# A minibinder against a Ligilactobacillus Ser/Thr phosphatase family protein

Target sequence: MYRKIALISDIHGNMTAFQAVCDDLKKQKINEVWFLGDMFSPGPGALEQWKLFKSLEPSVCVRGNWDDLLVNGYKGRLSLEKPSRVFFSRLAEFIGMQLGSAIIDEIEHWPLHQLIDVNNLRFSCAHNLPFHNFGQKLYPTSSQTTFDEVLKDTKADVALYAHVHHPLMRYTTSEQLVINPGSVGEPFCDWPELHDDLRAEYCILECDEQGMPQVSFRKVSYDRQQEIKRAEKAGLPYLDLYSDQLYLGIVHTHDHDLLEKINEERGYLKDVLKYIEKLK

Starting binder, 90 residues: MLREEVEERLESLGLIASLVEEENGRKRFELRGVGKIPTEDELEELIRLLLKEAKRFEFTEEEVAALYSNYNRVIQAMAEEANDDYFDLY

Predicted structure:
Amino acid sequence: MYRKIALISDIHGNMTAFQAVCDDLKKQKINEVWFLGDMFSPGPGALEQWKLFKSLEPSVCVRGNWDDLLVNGYKGRLSLEKPSRVFFSRLAEFIGMQLGSAIIDEIEHWPLHQLIDVNNLRFSCAHNLPFHNFGQKLYPTSSQTTFDEVLKDTKADVALYAHVHHPLMRYTTSEQLVINPGSVGEPFCDWPELHDDLRAEYCILECDEQGMPQVSFRKVSYDRQQEIKRAEKAGLPYLDLYSDQLYLGIVHTHDHDLLEKINEERGYLKDVLKYIEKLK
Amino acid sequence: MLREEVEERLESLGLIASLVEEENGRKRFELRGVGKIPTEDELEELIRLLLKEAKRFEFTEEEVAALYSNYNRVIQAMAEEANDDYFDLY
């Protein structure tokens, strides 16, 4: 049976990019959606984004590492000793309070790994590795040996992953196919001449009964000014850092000196401490 | 009960594991960190040891999926308790 599947991932709260992808899905006449994790944050997308997502009726949802940060931040489980944890917790409070506990609990129960058969092929769906939704082993420039080792316990013909925010299509030494659709909301590219290509990414899998899927990598333009206006209207914490991501591809989650200053001067540390106290 | 050499290797890599069989016959591993934060390569060895033991105890696919989720949660908790940069993200 022919099936046409949109593989989407790493929306990271970029509602405008996600809407543009959904419009492209209609243009491409795609009715089946698989989601590989990282729904929210650092962008402002919250309940409206969730409702749009649910309207696609995704048949695969796996849990990414930012989904765990959202759940754990909302539930007050993150240490606050590092400035980045205050950052994650403040965003989890902001997004989680809009979503509510029922949605957070649904996300917490997404599996880490899902196997699904399409005709005669078995697909492995994970945010990163089947057993870890974090780590750097599957970065696109990693060695062939790395990809062979991390996939050898996955009994699948096709391995689908995400996390590193970069489209990828390659083979293992045993000729398993490995596909990453890239990021809807937060594409990465280190090649200097293409660093500014921040269009929304997803891919299309066309599966028949004869062989490996046909894979089409999509890049979808969206209005970054509209997204910033959306973030401003929502009162997004760390708005200027999000703007750097949207326009420059710069991510500040590891700049602990900058985050410590922002957390103190803007009262985000105080906000998180107050929020956690209310959970007791 | 896990084999002694597997238990010793898991503990040297940062985990204590024991088999729990519930009243309905479902099987799981009870996992606890021991303070060591494994490297990425050690994490891969940890999960492979657990999968090999799961195969010996004839875990179903559902029980293996639960193992993955539980393992990931325990490792995340260990890293968070140690205040390690382990889960710093893009």

In the starting complex, binder helices 2 and 3 lie along the target's F131–K137 loop, and the C-terminal tail runs past target K82 and H254 toward H163, V164 and F188. All structures and binding outcomes here are computed estimates, untested by experiment. Each mutant is built on and compared with the reference, the best design up to that point.

## The helices and the target's F131–K137 loop

The binder bearing Y71W, Q76K and Y86L is predicted to engage the target far less tightly than the reference. Binder Y71 grazes target F131, Q76 hydrogen-bonds to target D68 and N133, and Y86 rests against target F134. The mutant cannot be placed reliably, so its contacts are unknown. Lysine cannot accept hydrogen bonds as glutamine does, which may contribute.

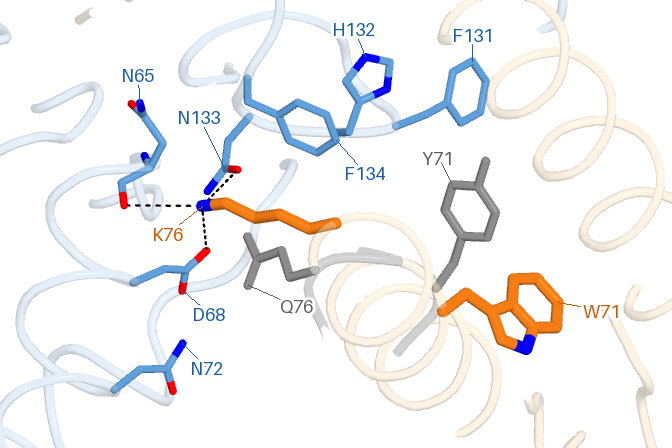
Q76K and Y71W near target D68, F131 and N133, with old side chains gray, new ones orange and target residues blue. Each close-up shows one of several predicted models, with close polar atoms joined by dashes; some don't hold up in repeat predictions, and the text doesn't count them.

The interface after L43Q, Y71D and F87A is modelled as far less stable. Binder L43 and F87 both lean on target F134, and the mutant's position is uncertain. Together the changes remove hydrophobic surface and put a charge near target F131, plausibly a poor match for two aromatic rings.

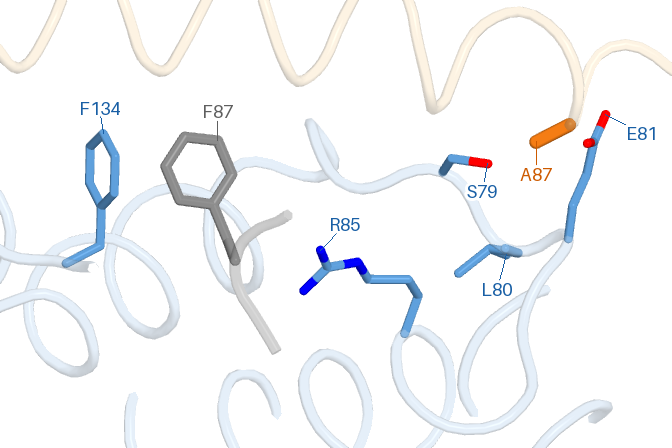
F87A, laid onto the reference pose, with target R85 and F134.

Combining E40D and A82E is predicted to destabilize the complex greatly, leaving no dependable binding mode. Binder E40 hydrogen-bonds to the backbone of target Q136 and lies against K137, while binder A82 has no lasting contact. Aspartate may be too short to reach that backbone, though A82E cannot be cleared.

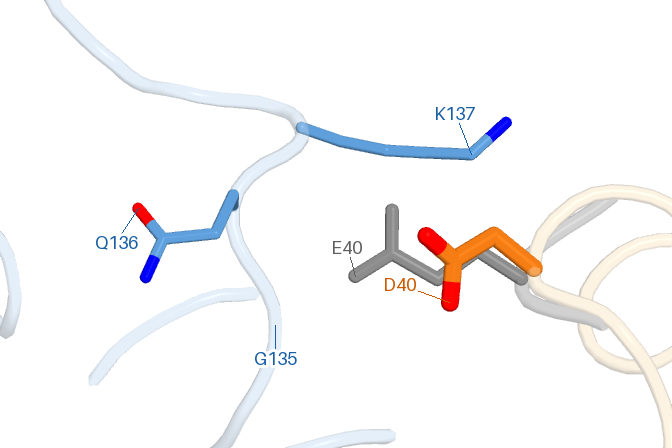
E40D, overlaid on the reference pose, with target G135, Q136 and K137.

With E44I and N72D, computed binding comes out far weaker, and the placement is again unresolved. Isoleucine cannot keep binder E44's salt bridge to target K137. Binder N72 hydrogen-bonds to target D68, so an aspartate there would probably face a like charge.

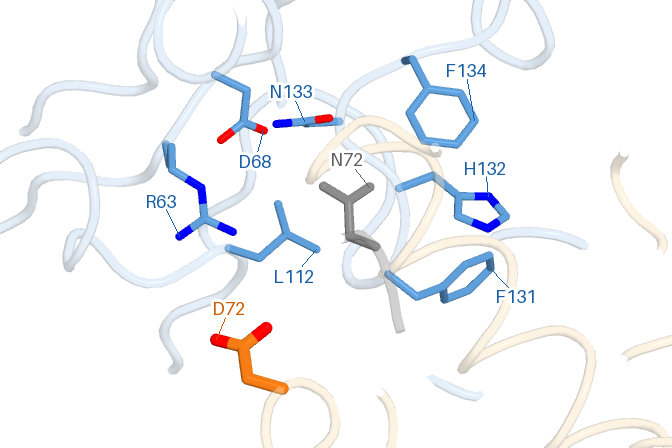
N72D, laid onto the reference pose, with target D68, L112 and N133.

The mutant carrying E40S and L43N falls far below the reference in predicted binding. No trustworthy complex emerges. Serine likely lacks binder E40's reach to target Q136, and asparagine offers target F134 a polar amide in place of leucine's hydrocarbon.

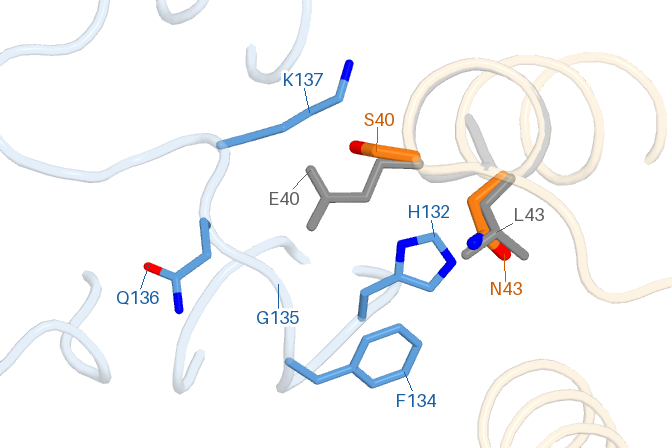
E40S and L43N, overlaid on the reference pose, with target F134, Q136 and K137.

## The tail and the target's aromatic residues

The predicted effect of Y71F, D88I and L89D is a large improvement, and this mutant becomes the reference. Binder F71 settles against target F131, which tyrosine only grazed. Binder I88 gives up aspartate's salt bridge to target K82 but contacts target F88 and H254, with a backbone hydrogen bond to the latter.

Binder L89 only brushed target N65 and H254. D89 hydrogen-bonds to target N65, H163 and the G135 backbone, while its own backbone bonds to N65 and W66. The tail appears better matched, hydrophobic at 88 and polar at 89, although no change is tested alone.

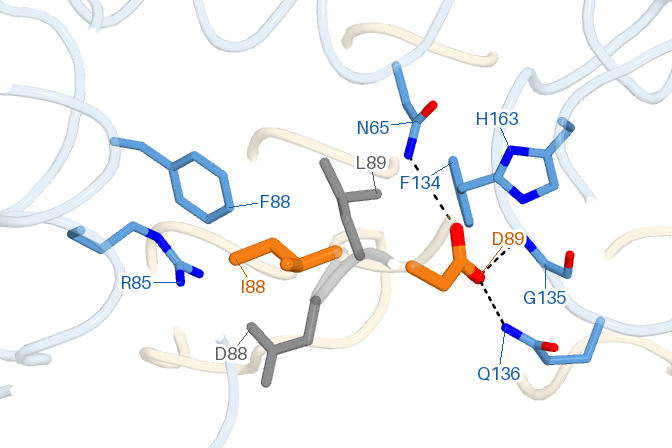
L89D and D88I with target N65, F88, G135 and H163.

The binder bearing I47M and Y86I is expected to engage the target more tightly, and both changes carry forward. Binder position 47 still touches target F131 and position 86 still touches target F134. Binder I88 gains contact with target R85, but binder R48 loses its salt bridge to target D153 and binder D85 loses hydrogen bonds. Flexible methionine may fit the ring better; the contacts do not clearly explain the gain.

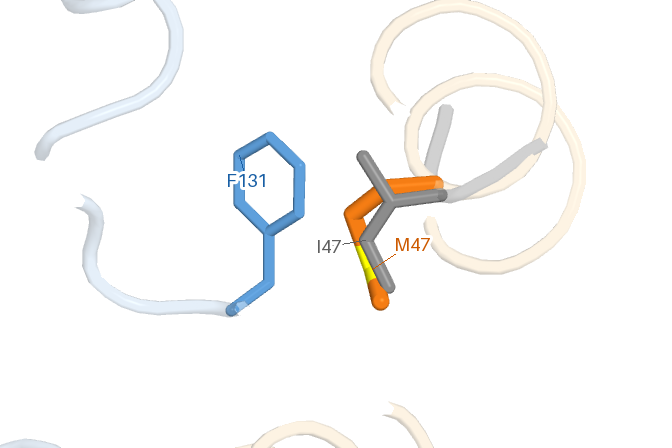
I47M beside target F131.

The interface after N24D, L43M and Y90R is predicted to be less stable, so the reference stands. Binder position 24 stays off the interface, and M43 keeps leucine's contacts with target H132 and F134. Binder Y90 nestles among target Q136, Y139, H163, V164 and F188. Arginine retains only F188 of these, and its new salt bridge to target E186 apparently does not compensate.

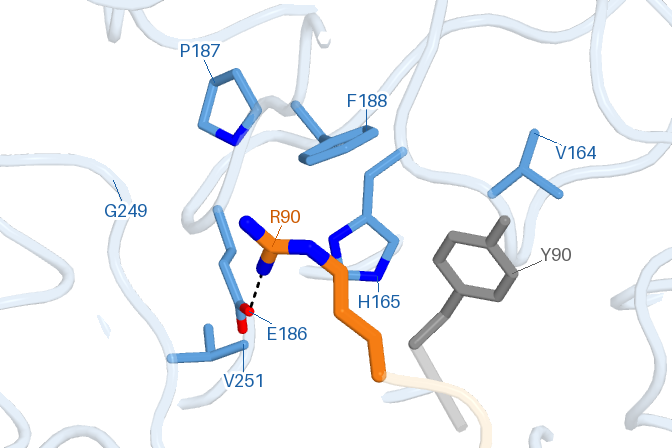
Y90R with target V164, E186 and F188.

Pairing M47A with D85T greatly destabilizes the modelled complex. Binder A47 still touches target F131, though alanine has less surface to offer. Binder T85 remains against target K82 but loses aspartate's salt bridges to target K82 and R85, and binder Q76 loses its bond to target N133. Lost charge pairing and thinner packing could both matter.

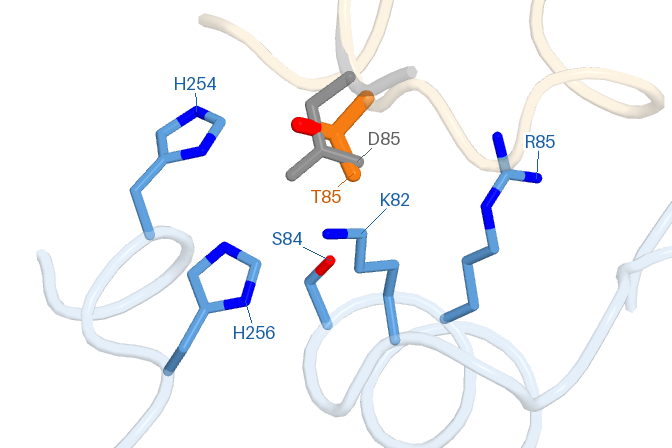
D85T with target K82, R85 and H254.

With E21V, E80N and F87Y, predicted binding comes out stronger, making this the reference. Binder position 21, in a strand, has no steady target contact either way. Binder N80 gives up glutamate's salt bridge to target R85 but hydrogen-bonds to the backbone of target R77 as well as S79. Binder Y87 keeps phenylalanine's contacts with target L69 and F134 and adds a hydrogen bond to target R85. The credit cannot be divided among the three.

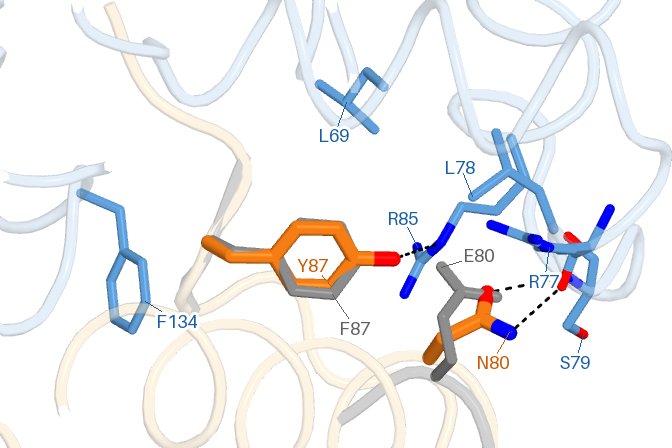
E80N and F87Y with target L69, R77, S79, R85 and F134.

The mutant carrying E40P, D41Q and Y90K binds far more weakly than the reference in the prediction. Binder P40 and Q41 lose steady contact, removing hydrogen bonds to the target's Q136–K137 backbone and a salt bridge to K137. Binder K90 touches only target F188. As with arginine, a long charged side chain seems a poor substitute for the ring.

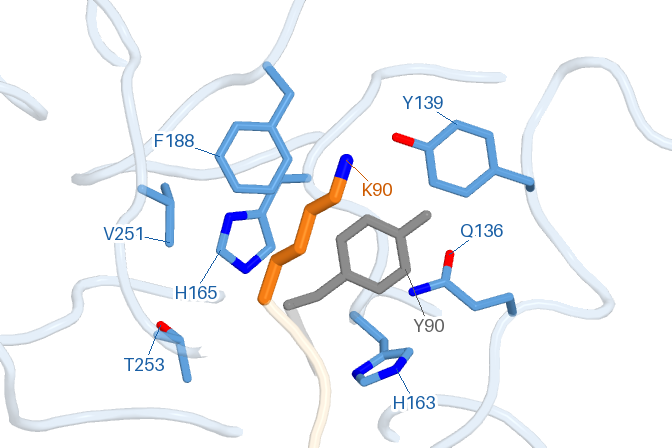
Y90K with target Y139, H163 and F188.

The computed effect of L43F, M47Y and D89V is a large reduction in binding. Binder F43 loses leucine's contacts with target H132 and F134. Binder Y47 still meets target F131, but binder F71 no longer does, perhaps through crowding. Binder V89 keeps a backbone bond to target N65 but cannot make aspartate's side-chain hydrogen bonds.

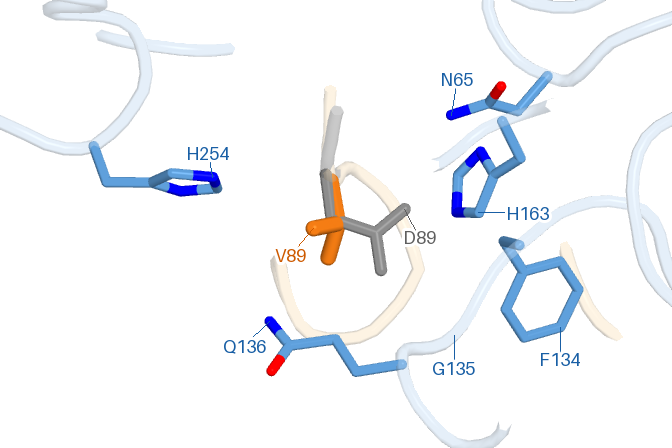
D89V with target N65, G135, Q136 and H163.

The binder bearing Y87F and Y90F is predicted to engage the target about as tightly as the reference, which is retained. Hydrogen bonds from binder 87 to target R85 and binder 90 to target Q136 disappear, yet both rings keep their packing partners. The rings therefore seem to matter more than the hydroxyls, which also argues against crediting F87Y for the earlier gain.

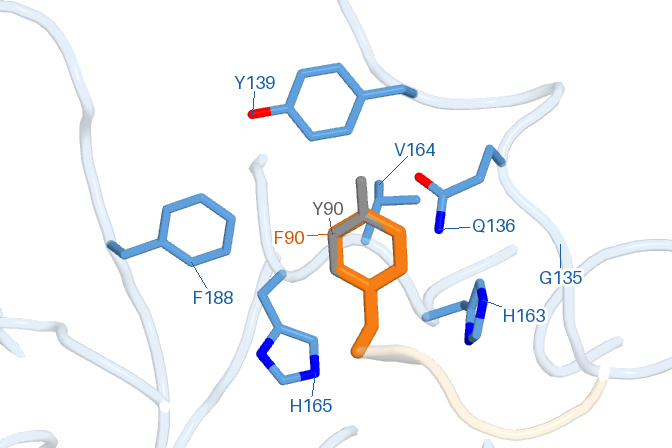
Y90F with target Q136, Y139, H163, V164 and F188.

## The ends of helix 3 and their neighbours

The interface after E61K and Y87E is expected to be far less stable, with no reliable placement. Lysine would turn binder E61's salt bridge to target R122 into a like-charge pairing. Glutamate at binder 87 removes the ring that tyrosine and phenylalanine both set against target L69 and F134.

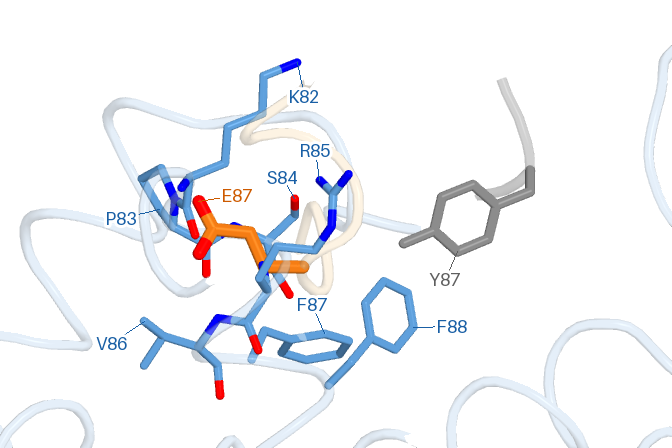
Y87E, laid onto the reference pose, with target K82, R85 and F88.

Together, E40R, L43A and N80Q are predicted to destabilize the complex greatly, and its geometry is uncertain. Binder R40 would bring positive charge beside target K137, and A43 would offer less to target H132 and F134. Binder Q80 may be too long to reproduce asparagine's bonds to the target's R77 and S79 backbone.

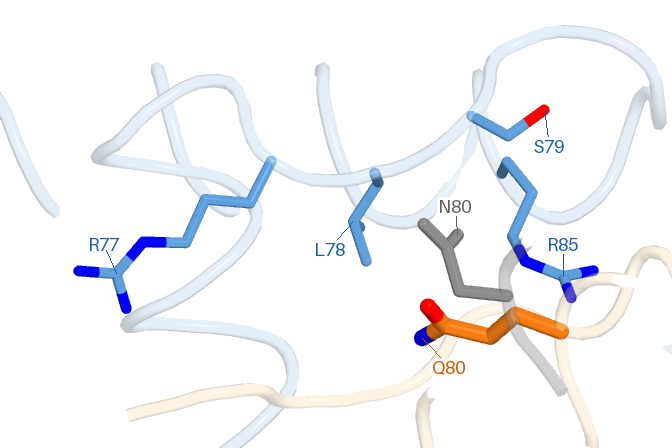
N80Q, overlaid on the reference pose, with target R77, L78 and S79.

## What the target wants

The best design carries E21V, I47M, Y71F, E80N, Y86I, F87Y, D88I and L89D. Its modelled interface is confident, and its predicted binding is far better than the starting binder's.

Final sequence: MLREEVEERLESLGLIASLVVEENGRKRFELRGVGKIPTEDELEELMRLLLKEAKRFEFTEEEVAALYSNFNRVIQAMANEANDDIYIDY

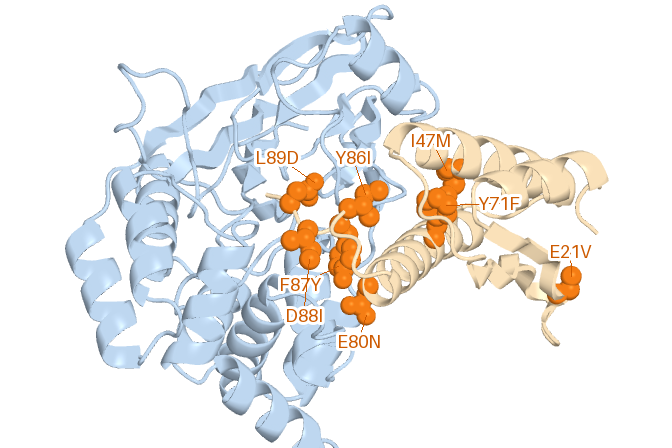
The final complex, target pale blue and binder pale orange, with side chains that differ from the start as orange spheres.

The predictions favor hydrophobic cover for target F131 and F134, supplied by binder L43, M47, F71 and I86. In the binder's tail they favor tyrosine or phenylalanine at 87 and 90, isoleucine at 88 against target F88 and H254, and aspartate at 89 for hydrogen bonds around target N65 and H163.

They also favor acidic binder residues facing the target's basic ones: E40, D41 and E44 at K137, E61 at R122, and D85 at K82 and R85. Binder amides N72 and Q76 suit target D68, and N80 suits the target's R77–S79 backbone.

The modelled results argue against charged replacements for the tail's rings, removing or reversing those acidic charges, and replacing binder E40 or L43. Every mutant combines changes, so these preferences are inferences about individual positions.